Tuning a Minibinder Against a Nucleotidyltransferase Domain

The target is a nucleotidyltransferase domain-containing protein from Actinomycetota.

Target sequence: MNPQQVIARRRAEQAALIARAERFAQTLAGELGVDAVVVFGSVARGDFNDCSDIDVLVVAEHLPQRALDRFAVLGDPPDPVRPVAWTPAEWRHERRRANPIAVEALEHGVWLQGPPQALDVSPDG

Starting binder sequence: SRKEKHKRFVLRRVKKIFKRAYKQADETERPAVVKKKKELIDIFLESKTAEELSKKLKKFEEDVKKAGYSKNLTKYLKRVLELMRLFVEEQRQ

Here is the predicted structure of the unmutated complex.
Amino acid sequence: MNPQQVIARRRAEQAALIARAERFAQTLAGELGVDAVVVFGSVARGDFNDCSDIDVLVVAEHLPQRALDRFAVLGDPPDPVRPVAWTPAEWRHERRRANPIAVEALEHGVWLQGPPQALDVSPDG
Amino acid sequence: SRKEKHKRFVLRRVKKIFKRAYKQADETERPAVVKKKKELIDIFLESKTAEELSKKLKKFEEDVKKAGYSKNLTKYLKRVLELMRLFVEEQRQ
Repeated sequence: MNPQQVIARRRAEQAALIARAERFAQTLAGELGVDAVVVFGSVARGDFNDCSDIDVLVVAEHLPQRALDRFAVLGDPPDPVRPVAWTPAEWRHERRRANPIAVEALEHGVWLQGPPQALDVSPDG
Repeated sequence: SRKEKHKRFVLRRVKKIFKRAYKQADETERPAVVKKKKELIDIFLESKTAEELSKKLKKFEEDVKKAGYSKNLTKYLKRVLELMRLFVEEQRQ
């Protein structure tokens, strides 16, 4: 297989993984108030393998405070989709402290919903 | 009850995780997947308190480190441990 064929196959594989994240995003309950959905991690970077998760950050307005409840309201993500849920305030906080998920989302993220600018509103208003 | 709903949720997710772990395992490791599934489900169902569960999960994790399972199986076992630890934290509230 020549280099062009290898690159095309990797891009198709990545697109298929992202499509699974898109289908998951479509299942999110409307009452959560989802502002953004972003694929991060190895799938977003392109260095995934057969065992990789599809890491997805969901930023939503109306999340439970308790971790297990928050995990449960995301529904039943299909394998290997692995979601993380933050509120907009948590996104801003984690971004300020350079949480690796936030850094990855900004550097390599594949944004399925919501432009990052709405979540990155300056406090100078 | 809320505790019973959370237990059913956790068990359903654990079974799904182990189903994928089994599909991804090679033939030589599949018996270990079945055994570890039973061990973790037994720990989860037999533990009477959050503290007992937490202690048994820690011991299980240390035993897994010593066993030298594949990266793939280790990944799935860590996912189950992570989920059961969320249940522990919920019970401590």

All structures and effects on binding described here are computed rather than measured, and may be mistaken.

The first variant carries Phe9Lys in binder helix 1 and ranks far worse than the starting design, which remains the parent. Phe9 rests against target Leu68, Phe71 and Ala72, whereas the lysine variant cannot be placed reliably on the target. A charge is probably costly on this nonpolar patch.

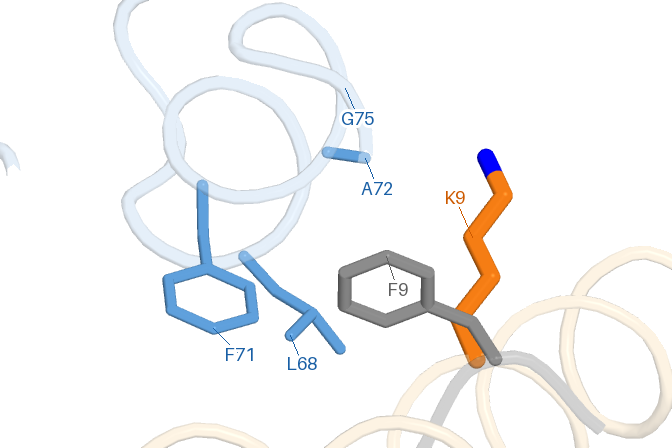
Phe9Lys near target Leu68, Phe71, Ala72 and Gly75, with the old side chain gray, the new one orange and target residues blue. The close-ups each come from a single predicted structure, whose polar contacts are dashed; the text follows the consensus of the predictions, so the two can differ.

Lys5Arg, also in helix 1, is predicted to be helpful. The lysine has no lasting partner, but arginine forms a salt bridge with target Asp69, perhaps because its longer side chain reaches the carboxylate more easily. This variant becomes the parent.

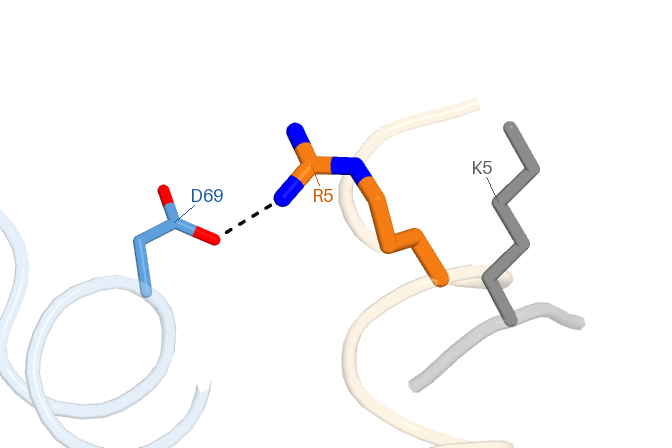
Lys5Arg beside target Asp69.

Val10Ile, further along the helix, is inferior by the score and is dropped. Both side chains touch target Leu68, so the added carbon finds no new partner, while binder Arg20 loses a salt bridge to target Asp79. The extra bulk may shift the helix.

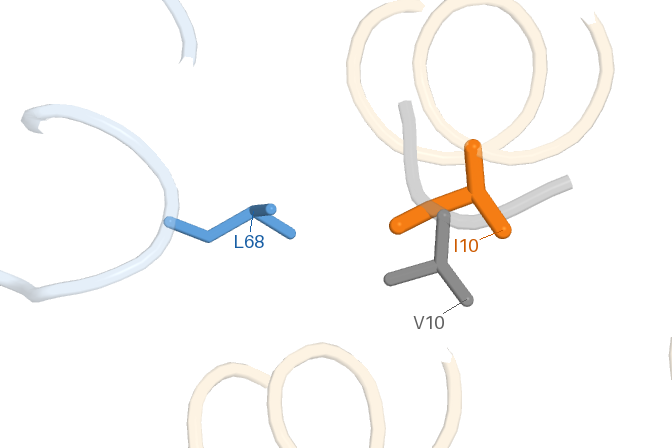
Val10Ile beside target Leu68.

In helix 4, Arg79His makes the design far more likely to bind, by the model. Arginine pairs with target Asp53 but also lies against the positive target Arg82. Histidine hydrogen-bonds to Asp53 and still touches Arg82, and being mostly neutral it probably relieves the repulsion. Binder Tyr76 also gains a hydrogen bond to target Asp79. The swap is kept.

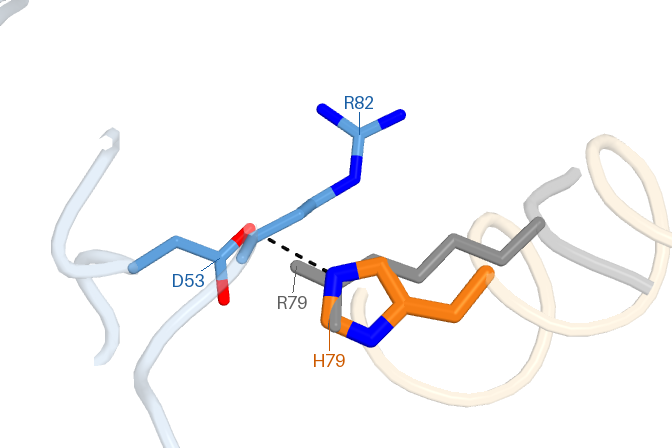
Arg79His with target Asp53 and Arg82.

Phe9Ile, Lys15Arg and Ile17Glu, all in helix 1, together rank better and give a new parent. Ile9 only grazes the patch that phenylalanine covered, and positions 15 and 17 have no stable target contact before or after. Elsewhere, binder Arg20 and Gln24 gain polar links to target Asp79. These may explain the gain, but no single swap can be credited.

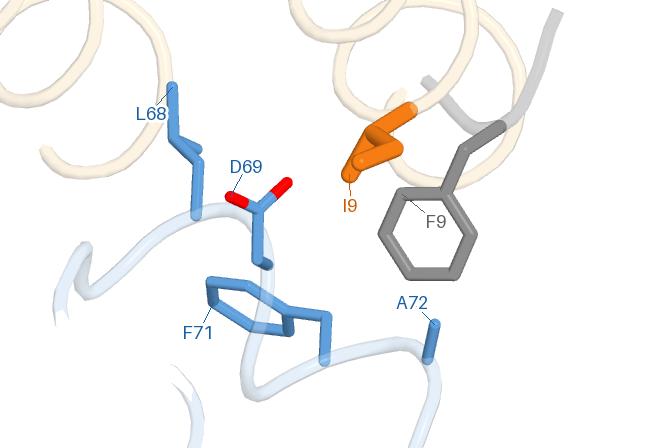
Phe9Ile with target Leu68, Asp69, Phe71 and Ala72.

Arg2Tyr in helix 1, with Glu82Ser and Leu86Asp in helix 4, is predicted to be very harmful, and the parent stays. Position 2 leaves target Arg66, position 82 loses its salt bridge to target Arg82, and Asp86 sets a carboxylate where leucine met target Ala67 and Leu68. The broken bridge and the charge on a nonpolar surface are both plausible causes.

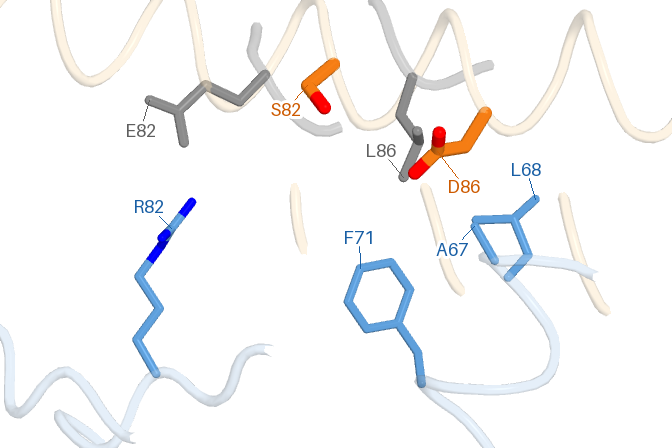
Leu86Asp and Glu82Ser with target Ala67, Leu68, Phe71 and Arg82.

His79Tyr ranks worse than the parent. Tyrosine still leans on target Arg82 but lacks the hydrogen bonds that histidine now makes to both that residue and target Asp53. A neutral ring alone seems insufficient here, and histidine is retained.

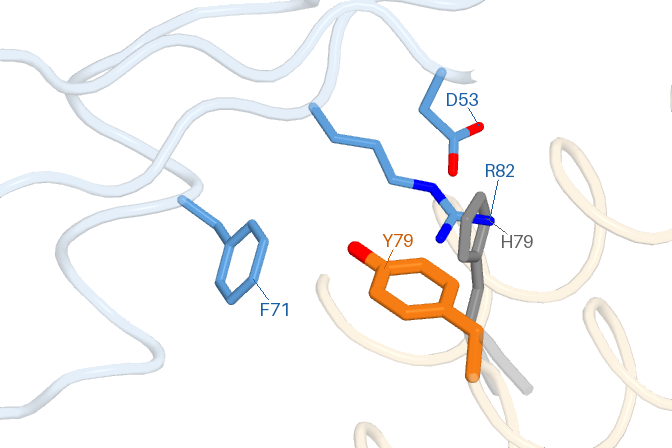
His79Tyr with target Asp53, Phe71 and Arg82.

The helix 4 combination of Lys75Glu, Tyr76Phe and Leu86Ala is far inferior by the score and is discarded. No dependable bound arrangement emerges, so only the parent's contacts suggest why. The swaps reverse a charge paired with target Asp53, remove the hydroxyl of a tyrosine bonded to target Asp79, and shrink the side chain covering target Ala67 and Leu68.

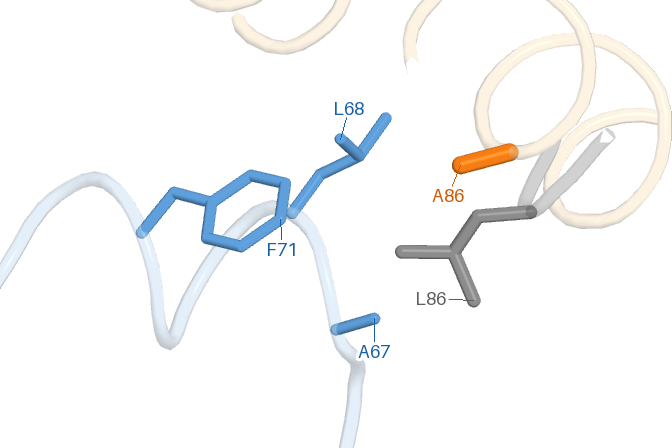
Leu86Ala with target Ala67, Leu68 and Phe71.

With Glu90Asn, near the end of helix 4, the design is less likely to bind, by the model. Asparagine keeps the contact with target Leu68 but gives up the salt bridge to target Arg66. That charge pair appears to matter, and Glu90 stays.

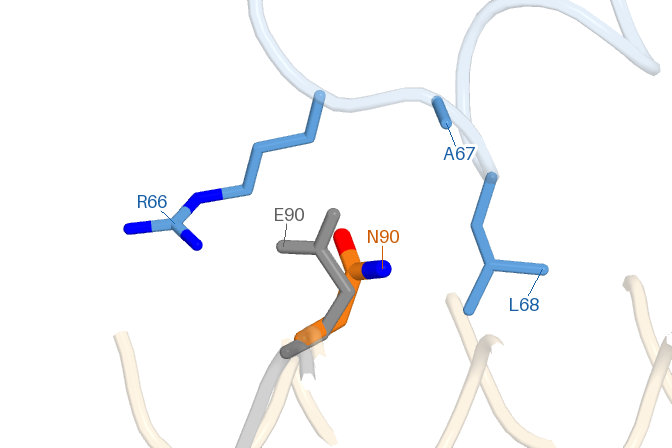
Glu90Asn with target Arg66, Ala67 and Leu68.

Gln24Leu in helix 1 ranks about level with the parent. A hydrogen bond to target Asp79 gives way to a contact with target Cys51. Binder Arg20 and Tyr76 also lose bonds to Asp79, while binder Glu17 gains a salt bridge to target Arg82. These changes may cancel out, and the swap is not adopted.

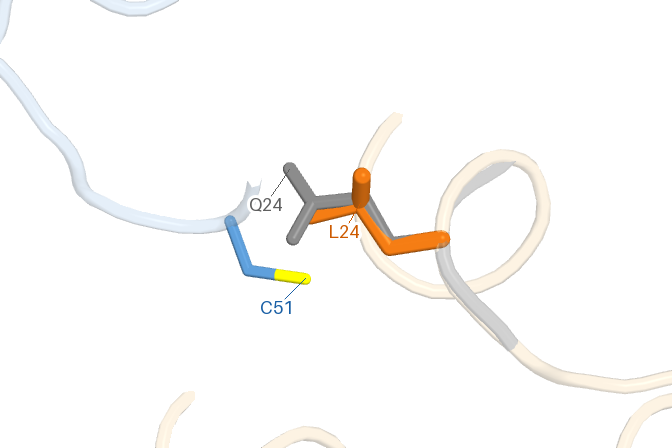
Gln24Leu near target Cys51, with the old binder laid onto the new pose.

Arg13Lys in helix 1, joined by His79Tyr and Glu89Lys in helix 4, is predicted to be harmful. Either residue at 13 touches target Phe71, and neither at 89 has a steady partner. Tyr79 again lacks histidine's hydrogen bonds, and since it ranks worse alone, it could account for the decline. The parent is unchanged.

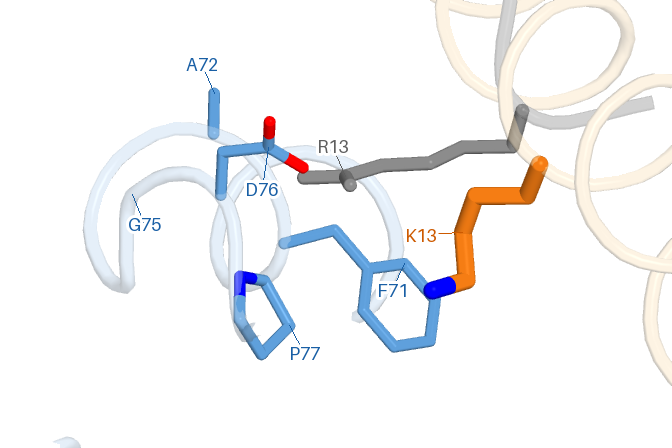
Arg13Lys with target Phe71, Ala72, Gly75, Asp76 and Pro77.

A variant with Arg20Lys in helix 1 and Lys75Trp and Glu82Ile in helix 4 ranks far worse and is set aside. Lys20 preserves the salt bridge to target Asp79 but not the hydrogen bond to the backbone of target Pro77. Trp75 spreads over target Asp79, Pro80 and Arg82, but releases the backbone of target Cys51 and replaces a salt bridge to target Asp53 with a hydrogen bond. Ile82 cannot pair with target Arg82. The added packing apparently fails to repay these polar losses.

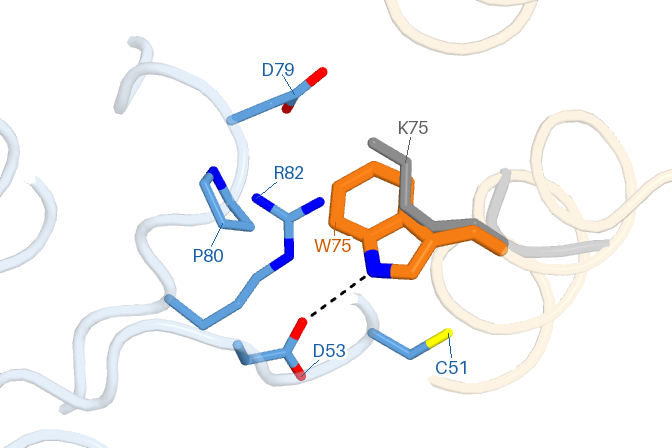
Lys75Trp with target Cys51, Asp53, Asp79, Pro80 and Arg82, the old binder laid onto the new pose.

Asn72Glu, Lys75Gly and Glu90Ala, all in helix 4, leave the design far less likely to bind, by the model. Glu72 meets target Cys51 more fully, but Gly75 loses the bonds to target Cys51 and Asp53, and Ala90 loses the bridge to target Arg66. Glycine may also loosen the helix. None of the swaps is kept.

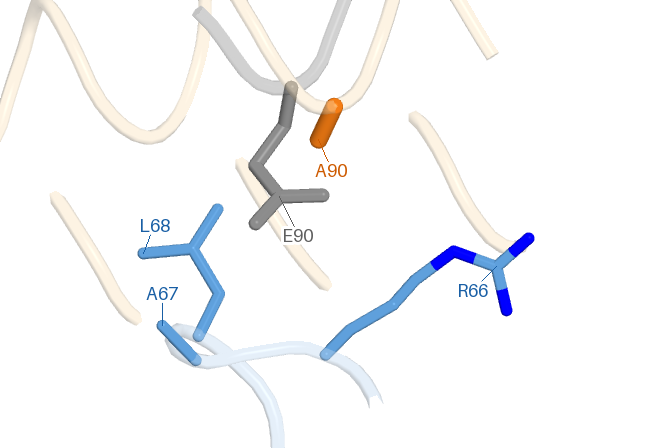
Glu90Ala with target Arg66, Ala67 and Leu68.

Arg2Thr, at the start of helix 1, is predicted to be harmless but no improvement, so the parent stands. Arginine lies against target Arg66 despite their like charges, while threonine hardly reaches it. Less repulsion may be offset by less contact.

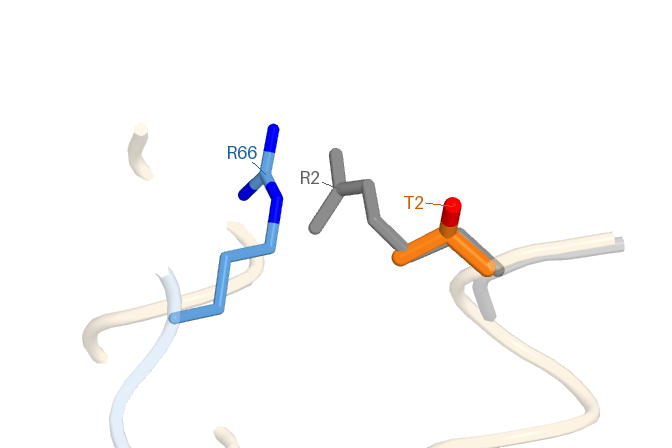
Arg2Thr beside target Arg66.

Lys71Phe, Lys75Gln and Phe87Leu in helix 4 are together far inferior by the score and are not carried forward. In the parent, Lys71 touches target Cys51, Lys75 bonds to target Cys51 and Asp53, and Phe87 sits against target Leu68. The variant's position on the target is too uncertain to show which change matters most.

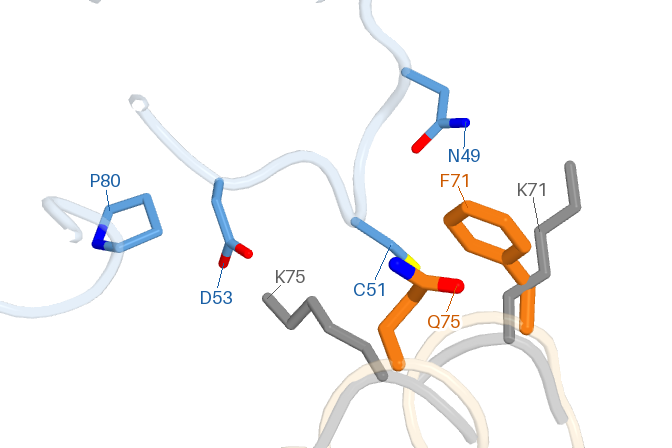
Lys75Gln and Lys71Phe with target Asn49, Cys51, Asp53 and Pro80, the variant laid onto the parent's pose.

Arg13Leu in helix 1, with Tyr76Arg and Gln91Asn in helix 4, is superior by the score and becomes the parent. Leu13 keeps the contact with target Phe71 using a wholly nonpolar side chain. Arg76 trades a hydrogen bond to target Asp79 for one to the backbone of target Cys51 and a salt bridge with target Asp53. Binder Arg20 also pairs with Asp53 as binder Lys75 lets go of it, and Asn91 just brushes target Leu68. Leucine and arginine both suit their surroundings, but their effects cannot be separated.

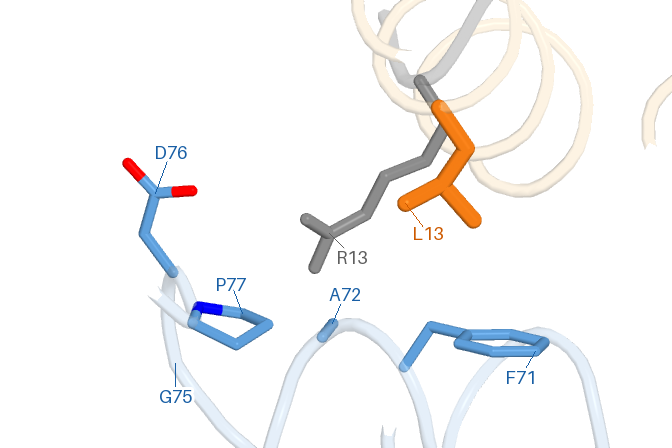
Arg13Leu with target Phe71, Ala72, Gly75, Asp76 and Pro77.

Arg20Ala in helix 1 is about as likely to bind as the parent, by the model, and is not adopted. Alanine gives up the salt bridge to target Asp53 and most contact with target Asp79 and Pro80. Other binder residues seem to compensate, as Lys75 and His79 regain bonds to Asp53 and Arg76 pairs with Asp79.

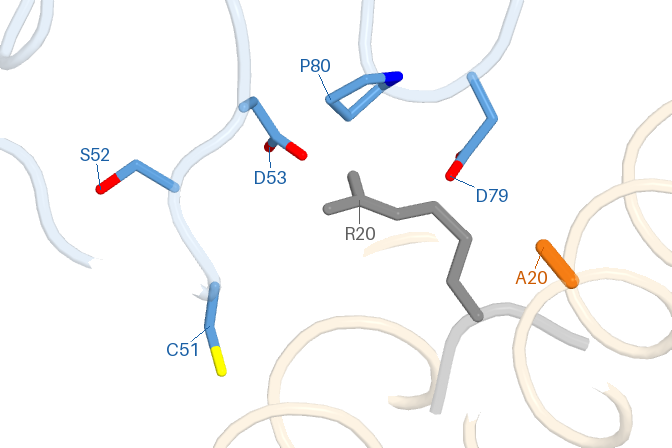
Arg20Ala with target Cys51, Ser52, Asp53, Asp79 and Pro80.

The best design overall carries Lys5Arg, Phe9Ile, Arg13Leu, Lys15Arg, Ile17Glu, Tyr76Arg, Arg79His and Gln91Asn. It ranks far better than the start, and its interface is predicted with confidence.

Final binder sequence: SRKERHKRIVLRLVRKEFKRAYKQADETERPAVVKKKKELIDIFLESKTAEELSKKLKKFEEDVKKAGYSKNLTKRLKHVLELMRLFVEENRQ

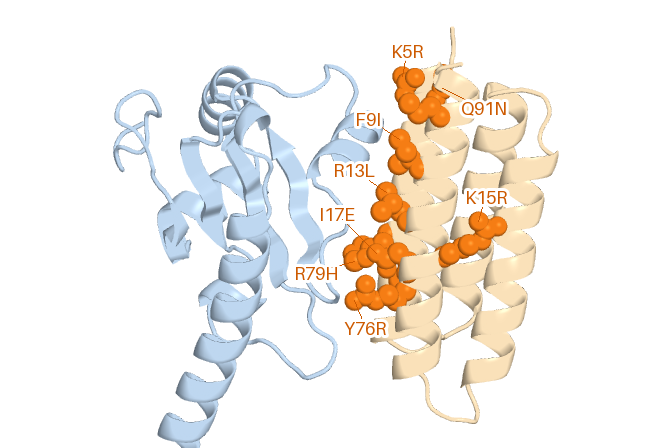
The final complex, with the target pale blue, the binder pale orange and side chains that differ from the start as orange spheres.

The predictions favor a binder that covers target Ala67, Leu68, Phe71 and Ala72 with nonpolar side chains, here at positions 9, 10, 13, 83, 86 and 87. Around this patch they favor complementary polar groups: Arg5 for target Asp69, Glu90 near target Arg66, and above all His79, compact and able to hydrogen-bond, near target Asp53 and Arg82. On the weaker evidence of combined swaps, they also favor Glu82 opposite target Arg82, and basic residues at 75 and 76 facing the target loop from Cys51 to Asp53. Binder positions 2, 20 and 24 each tolerate a quite different side chain.

The swaps to avoid in the binder, by the model, are lysine at 9, isoleucine at 10, arginine or tyrosine at 79, and loss of the acid at 90. Replacing Lys75 or Leu86 also looks risky, since every variant that does so ranks far worse, although neither is ever changed alone.